# Designing a minibinder against a polyketide cyclase family protein

How can a small helical protein grip a surface that is part strand and part helix, with greasy side chains lying among charged ones? It must cover the nonpolar groups while finding partners for any polar groups it takes out of water. That is the problem posed by this site on an Actinomycetes protein of the polyketide cyclase / dehydrase and lipid transport family.

The target sequence, possibly one domain of the protein: MSATTSESTDPGPPQPPAGLDLTPFAFSRRCWVALAPDSVYRLISDVSLIELWSPSASAVSYEPGDGPWVGARFHGRNRRDGREWGTRSEVVRADPGSAFAFVVGGAEHGIVRWEWLLRKQGTGSIVEQTWRLLRTDPVLGDTPGDLHALRDHMARSAESTLLALAEWIAGRGAH

The starting binder, 64 residues long: MEELTREEFDELARFYAYLYERMPGLSPEAFERQLRVFMLLYLEAAREGKSFEEFLREVEEYAR

Here is the predicted structure of the unmutated complex.
Amino acid sequence: MSATTSESTDPGPPQPPAGLDLTPFAFSRRCWVALAPDSVYRLISDVSLIELWSPSASAVSYEPGDGPWVGARFHGRNRRDGREWGTRSEVVRADPGSAFAFVVGGAEHGIVRWEWLLRKQGTGSIVEQTWRLLRTDPVLGDTPGDLHALRDHMARSAESTLLALAEWIAGRGAH
Amino acid sequence: MEELTREEFDELARFYAYLYERMPGLSPEAFERQLRVFMLLYLEAAREGKSFEEFLREVEEYAR
Repeated sequence: MSATTSESTDPGPPQPPAGLDLTPFAFSRRCWVALAPDSVYRLISDVSLIELWSPSASAVSYEPGDGPWVGARFHGRNRRDGREWGTRSEVVRADPGSAFAFVVGGAEHGIVRWEWLLRKQGTGSIVEQTWRLLRTDPVLGDTPGDLHALRDHMARSAESTLLALAEWIAGRGAH
Repeated sequence: MEELTREEFDELARFYAYLYERMPGLSPEAFERQLRVFMLLYLEAAREGKSFEEFLREVEEYAR
């Protein structure tokens, strides 16, 4: 009790950043897809579909009883460089036809915020993915060079996902 | 899936550049793949008798 309540009575020591400004570790990528925003929203908010487009994610699903609403949780598997690991995410924005966002690691301890943004453009949509590092973690690297490499890798992955989504929507599969 | 002629590819590259000016933020790395998507959509529209300008107007008109 007193060990745990010391956090509540003393919010703990100030945690200055490790001296690293995280602002540069973010990106935005966008593309056009031939589908109206409400319909795109239904695809991207059904997280089980992400593996159709993502080069690294698989077995993604909402926890039982959860769906595309704020506070809902989903998990998935990721693969890179022969390694595979699980992630858990919490939905933080769910605006049909407009935006869908989640935080990897959950709202309290999350490390990355992903956001999909949708807007009408002609007969289709501009679809944007943004990614933002929220805090550092040793598994992600801890030098500015490591974090720039991570950002660049994730940006290429996001772009691949967007382009695969656009291609899938156009009805031209992997043939 | 038919292969495009050089002229068709150049036309769609100009179309992509035109749309890029209206959709800033597209990565240069995405050029070929996004161009392929527009290529497929334009070819479908052309088979329906739509002109290049007519196709552009339809994509652009619903942005308002």

Nothing here is measured in a lab: every structure and every effect comes from computer prediction. Each design changes the template, meaning the best binder so far, and is compared with it. Residues belong to the binder unless marked as the target's.

## Design 1: M23→Y, V37→K, Y62→H

Q: True or false: relative to the template, M23→Y, V37→K and Y62→H together would favor binding.

A: False; they are predicted to disfavor it. The changes lie in a loop, helix 2 and helix 3, respectively. Neither the starting binder nor this variant can be placed reliably on the target, so contacts offer no explanation.

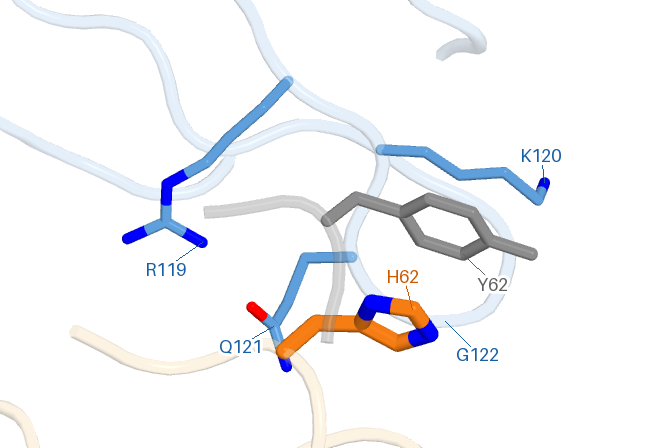
Y62→H near target R119, K120, Q121 and G122, with the old binder laid onto the new pose, the old side chain gray, the new one orange and target residues blue. In every panel, a dashed line is a polar contact in that particular model; a bond that most other predictions lack is treated as absent in the text.

## Design 2: R22→V, Q34→A

Q: Suppose R22→V and Q34→A are introduced. What happens to binding?

A: Predicted binding decreases. Two long polar side chains, in helices 1 and 2, become short and nonpolar. The binder's placement remains uncertain, and so does the cause.

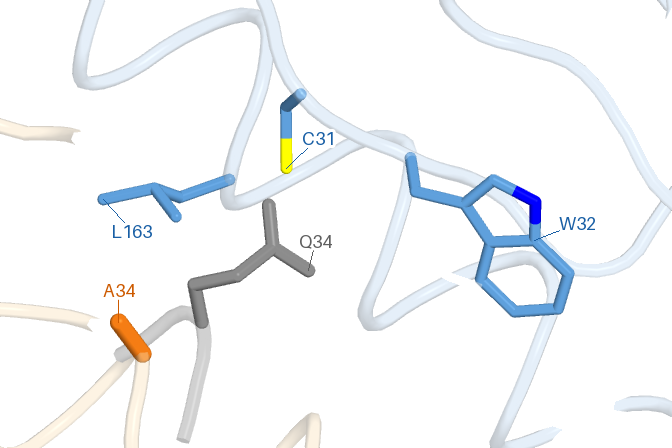
Q34→A, shown with target C31, W32 and L163.

## Design 3: V37→R

Q: Does V37→R help or hurt?

A: It hurts, by prediction. A compact hydrophobic residue in helix 2 becomes long and charged, but there is still no dependable pose to interpret. The starting binder remains the template.

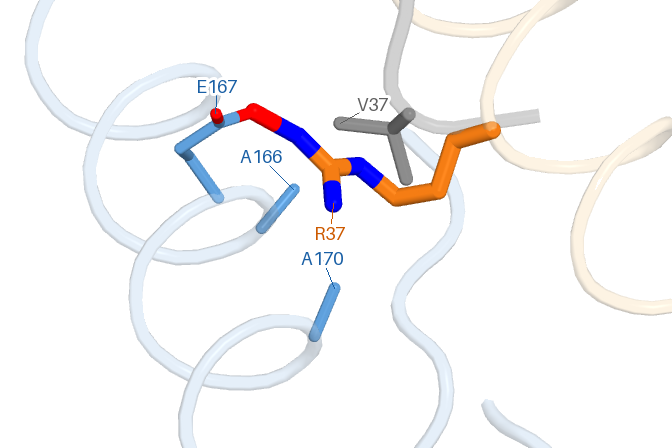
V37→R, shown with target A166, E167 and A170.

## Design 4: E44→R, Y62→I, A63→F

Q: Would a variant with E44→R, Y62→I and A63→F bind more weakly than the template, or more strongly?

A: Far more strongly, the prediction says. A well-defined pose now appears. In helix 3, I62 rests against target W32, Q121 and G122, and its backbone hydrogen-bonds to that glutamine. F63 also lies against target W32, while R44 in helix 2 only grazes target A170 and G173.

Isoleucine and phenylalanine plausibly suit the broad nonpolar face of a tryptophan, though no single change can take the credit. All three carry forward into the new template.

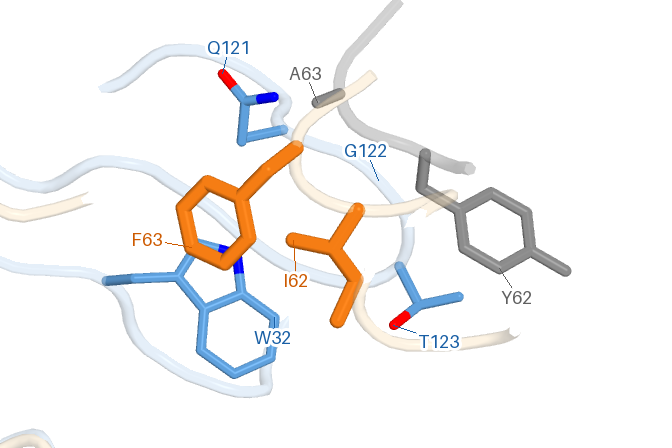
Y62→I and A63→F near target W32, Q121, G122 and T123, with the old binder laid onto the new pose.

## Design 5: R33→I, Q34→V

Q: Does a variant with R33→I and Q34→V gain or lose affinity?

A: It loses a great deal of predicted affinity. In the template, both helix 2 residues lean on target L163. R33 also forms a salt bridge with target E167, and Q34 lies against target W32 and hydrogen-bonds to its backbone. The variant no longer has a reliable pose.

Isoleucine and valine can make neither polar link, and their branching suits helices less well. Either effect, at either position, could contribute.

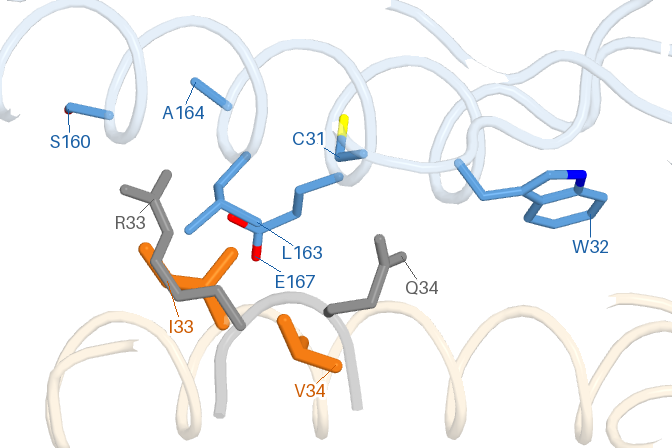
R33→I and Q34→V, shown with target C31, W32, S160, L163, A164 and E167.

## Design 6: M23→L

Q: What is the predicted effect of M23→L on binding?

A: Positive. In the loop, M23 sits against target C31, whereas L23 only brushes target I126. Elsewhere, F63 gains contact with target Q121. Leucine's own light contact hardly explains the gain; perhaps this less flexible side chain helps the binder seat itself. L23 joins the template.

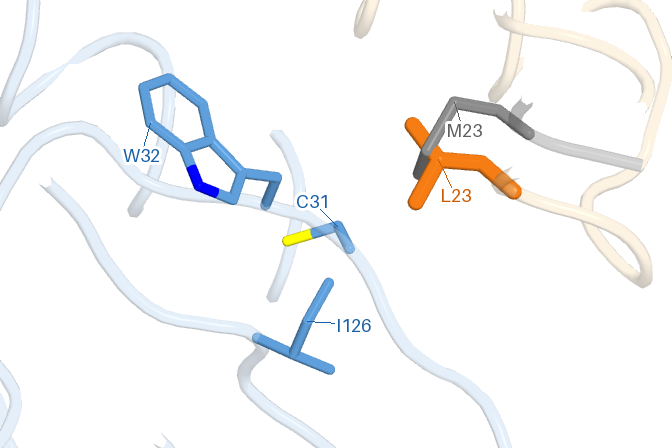
M23→L, shown with target C31, W32 and I126.

## Design 7: E11→R, A30→G

Q: True or false: relative to the template, E11→R with A30→G would favor binding.

A: True, as predicted. Position 11 in helix 1 makes no lasting target contact before or after. In helix 2, A30 rests on target E159 and L163, whereas G30 hydrogen-bonds through its backbone to that glutamate. The neighboring loop also engages target R30: P24 and G25 gain backbone hydrogen bonds, and L26 settles against it.

Removing a methyl group may let the binder's backbone approach more closely, although a contribution from R11 cannot be excluded. Both changes join the template.

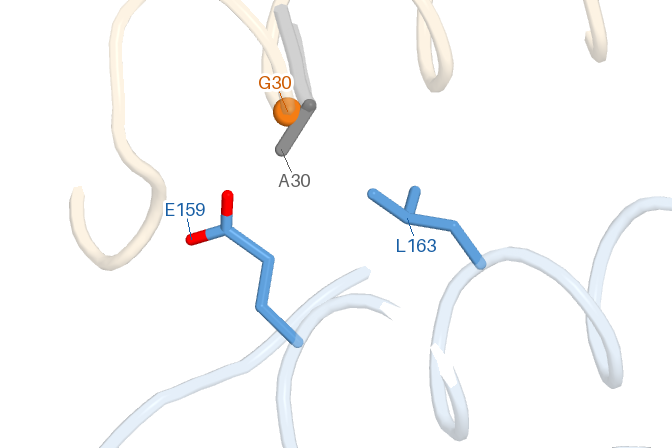
A30→G, shown with target E159 and L163.

## Design 8: R44→F

Q: If R44→F is introduced, what happens to binding?

A: Predicted binding stays about where it is. In the current template, R44 hydrogen-bonds to the backbone of target A170 and touches target A174. F44 instead lies across target G171, G173 and A174. Added packing seems to offset the lost hydrogen bond. The template keeps R44.

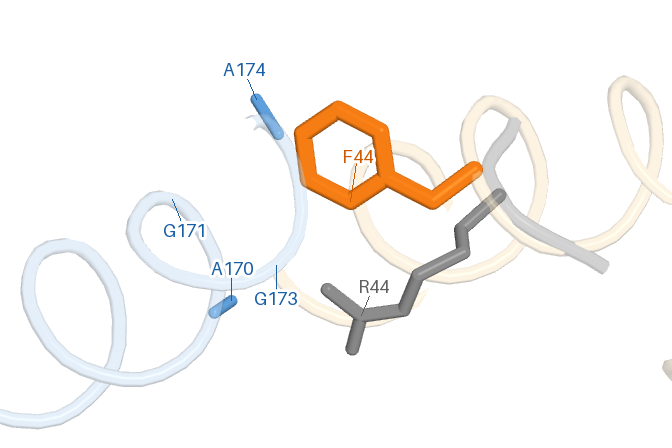
R44→F, shown with target A170, G171, G173 and A174.

## Design 9: L19→F

Q: Does L19→F help or hurt?

A: It is predicted to hurt. Neither side chain at this helix 1 position holds a contact with the target, yet L26 loses its contact with target L163. The larger ring may disturb the binder's own packing and shift the loop.

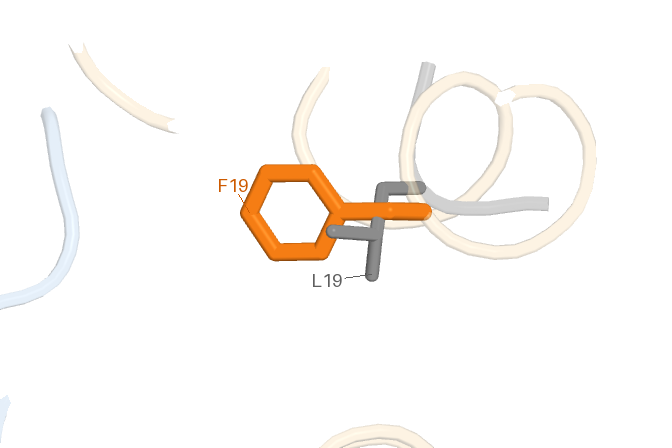
L19→F, with no target residue close enough to draw.

## Design 10: L19→F, G30→A

Q: Would a variant with L19→F and G30→A bind more weakly than the template, or more strongly?

A: Much more weakly, by prediction. F19 stays off the target. A30 presses on target E159 in place of glycine's backbone hydrogen bond, and P24, G25 and L26 all let go of target R30. Q34 gains contact with target L163, evidently too little to compensate.

The loss exceeds that of L19→F alone, suggesting that even a methyl group at position 30 obstructs the loop's approach.

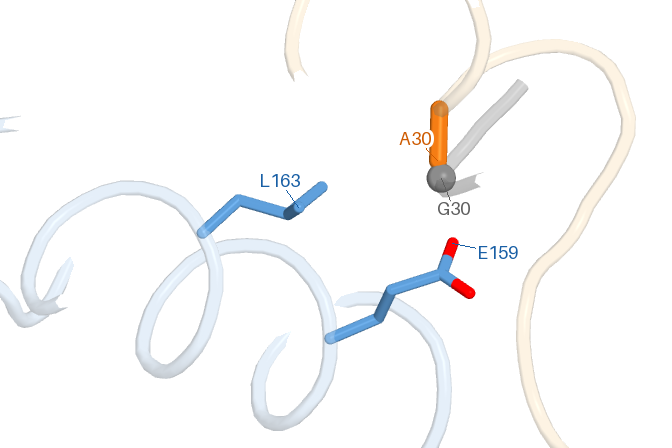
G30→A, shown with target E159 and L163.

## Design 11: P24→G, L40→I

Q: Does a variant with P24→G and L40→I gain or lose affinity?

A: Neither; predicted affinity is essentially unchanged. In the loop, the backbone hydrogen bond from P24 to target R30 gives way to a glancing contact from G24. In helix 2, I40 sits against target A170, which L40 only skims. A loss and a gain may cancel, or both may matter little. Neither change is kept.

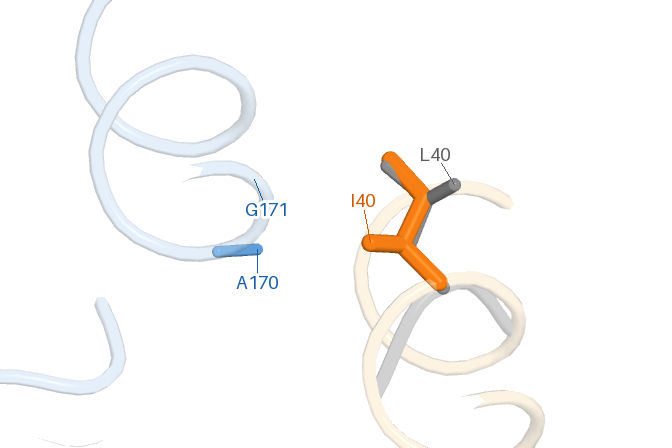
L40→I, shown with target A170 and G171.

## Design 12: F15→L, L40→I

Q: What is the predicted effect of F15→L with L40→I?

A: Negative. I40 again makes fuller contact with target A170, and position 15 in helix 1 stays off the target. However, G25 loses its backbone hydrogen bond with target R30, and L26 leaves target R30 and C31. Since I40 is tolerated in design 11, suspicion falls on F15→L.

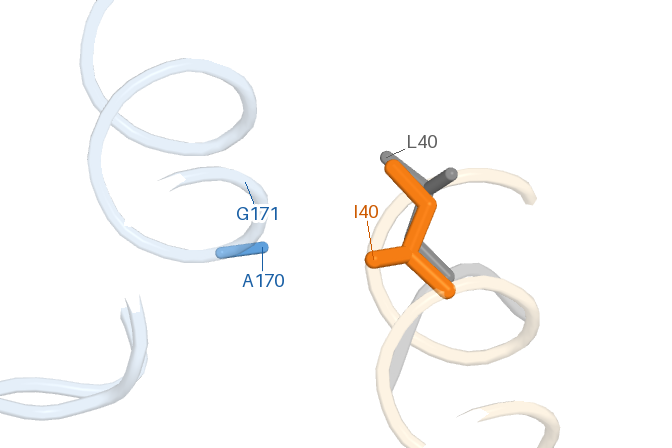
L40→I beside target A170 and G171.

## Design 13: L19→F, G30→A, A46→R

Q: True or false: relative to the template, L19→F, G30→A and A46→R together would favor binding.

A: False; they are predicted to disfavor it strongly. A30 lacks glycine's hydrogen bond and only grazes target E159 and L163. As in design 10, the loop releases target R30 while Q34 picks up target L163. Positions 19 and 46 make no lasting target contact, and the added arginine in helix 2 brings no evident rescue.

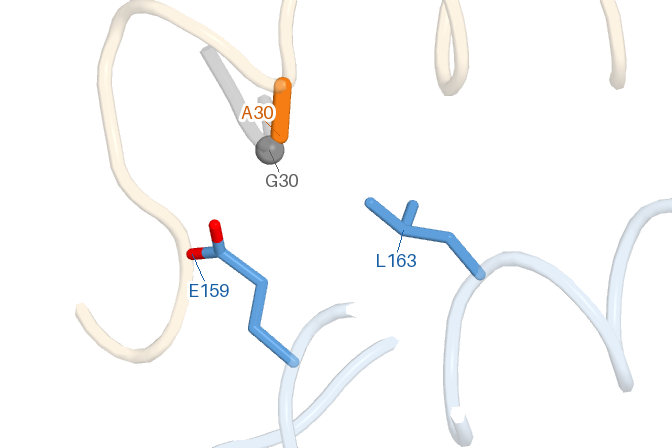
G30→A beside target E159 and L163.

## Design 14: R44→Q, R47→I

Q: Suppose R44→Q and R47→I are introduced. What happens to binding?

A: Predicted binding decreases. In helix 2, Q44 keeps the hydrogen bond to the backbone of target A170 but loses contact with target A174, and I47 gives up arginine's faint touch on that same A174. Farther away, P24 and G25 lose their hydrogen bonds to target R30, and L26 leaves target C31. The binder may shift as a whole, but the two changes cannot be separated.

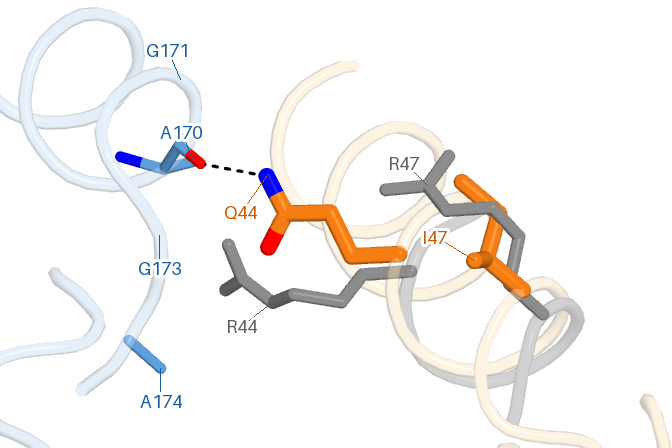
R44→Q and R47→I, shown with target A170, G171, G173 and A174.

## Design 15: F15→L

Q: Does F15→L alone help or hurt?

A: It hurts predicted binding. Neither residue engages the target directly, yet G25 and L26 lose the same contacts with target R30 and C31 as in design 12. This change is therefore enough to cause those losses in the model. Phenylalanine probably fills space within the binder that keeps the loop in position.

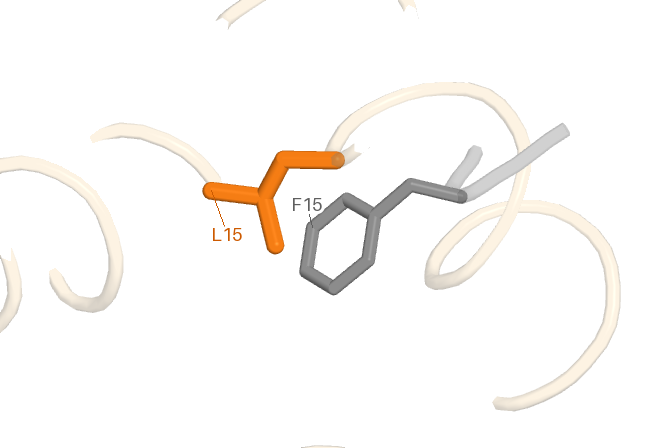
F15→L, with no target residue near enough to show.

## Design 16: P24→Q, L40→G

Q: Would a variant with P24→Q and L40→G bind more weakly than the template, or more strongly?

A: Far more weakly, as modelled. Q24 loses proline's backbone hydrogen bond to target R30, and G40 loses leucine's light touch on target A170. G25 and L26 also release target R30, and L26 leaves target C31.

Proline is dispensable in design 11, so its absence alone is an unlikely cause. Glycine may destabilize helix 2, or glutamine may suit the loop poorly.

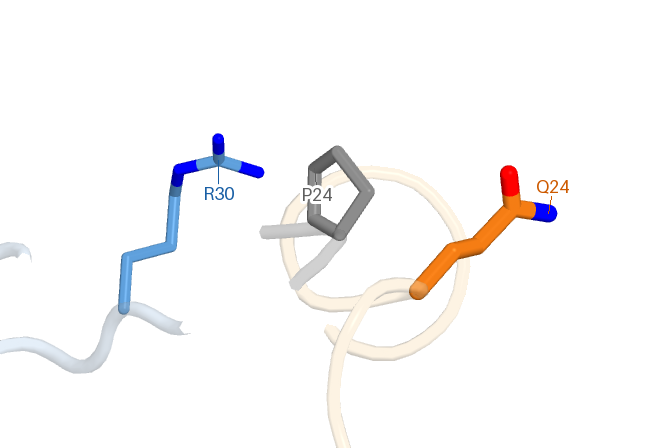
P24→Q, shown with target R30.

## Design 17: Y16→V, L19→F, L40→I

Q: Does a variant with Y16→V, L19→F and L40→I gain or lose affinity?

A: It loses predicted affinity by a wide margin. Position 16 stays off the target, F19 now brushes target W32, I40 sits against target A170 and L23 reaches target C31. Despite these additions, G25 and L26 lose target R30, and L26 loses target C31. The two helix 1 changes may distort the support for the loop, whose contacts seem worth more than the new ones.

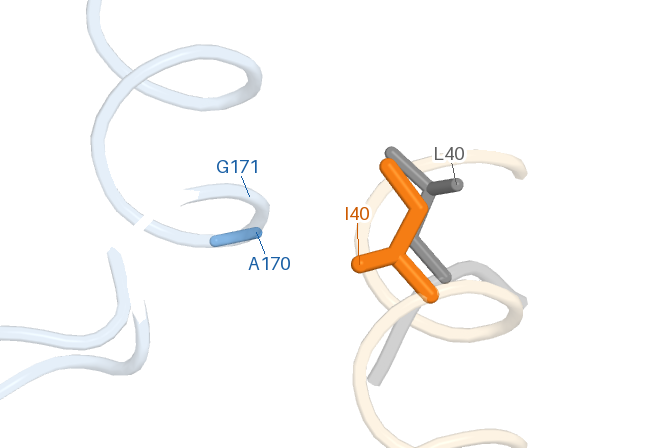
L40→I near target A170 and G171.

## Design 18: L19→F, M39→V, L43→E

Q: What is the predicted effect of L19→F, M39→V and L43→E together?

A: Negative, and strongly so. None of these positions holds a target contact before or after, yet G25 loses its hydrogen bond with target R30, and L26 leaves target C31 and L163. Shrinking one hydrophobic residue in helix 2 and charging another may compound the disturbance from F19.

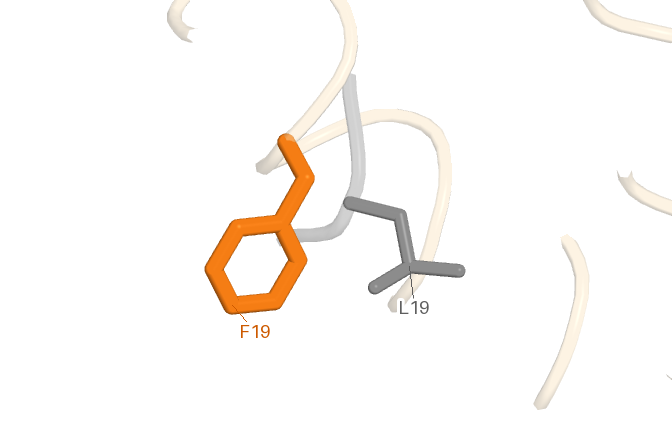
L19→F, with no target residue within drawing range.

## What this target wants from a binder

The best binder overall is design 7, predicted to bind far better than the start and in a well-defined pose. It carries E11→R, M23→L, A30→G, E44→R, Y62→I and A63→F.

Its sequence: MEELTREEFDRLARFYAYLYERLPGLSPEGFERQLRVFMLLYLRAAREGKSFEEFLREVEEIFR

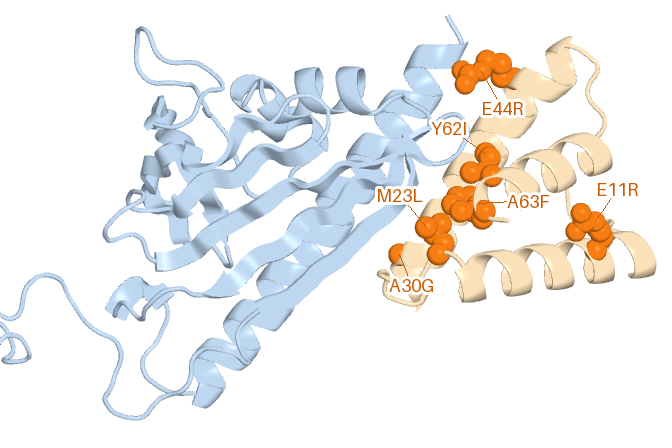
The whole final complex, with the target pale blue, the binder pale orange and the side chains that differ from the start as orange spheres.

The predictions favor a hydrophobic cluster around target W32, supplied by F38, L41, I62 and F63, with V37 resting on target A166 and E167 nearby. Of these, F38 and L41 are never varied, so their roles rest on contacts alone. Beside the cluster, the predictions favor polar partners: R33 for a salt bridge with target E167, and Q34 for a hydrogen bond to the backbone of target W32. At position 44, arginine and phenylalanine serve about equally.

They also favor a close approach by the loop and the start of helix 2. The backbones of P24 and G25 bond to target R30, the hydrophobic L26 lies between the target's strand and helix, and S27 and G30 bond to target E159. Glycine is preferred to alanine at position 30, and leucine to methionine at position 23.

The predictions argue against replacing R33 and Q34 together with branched hydrophobic residues, and against the pairs R44→Q with R47→I and P24→Q with L40→G. They also argue against shrinking F15 or enlarging L19: neither holds a contact with the target, but both appear to position the loop that does.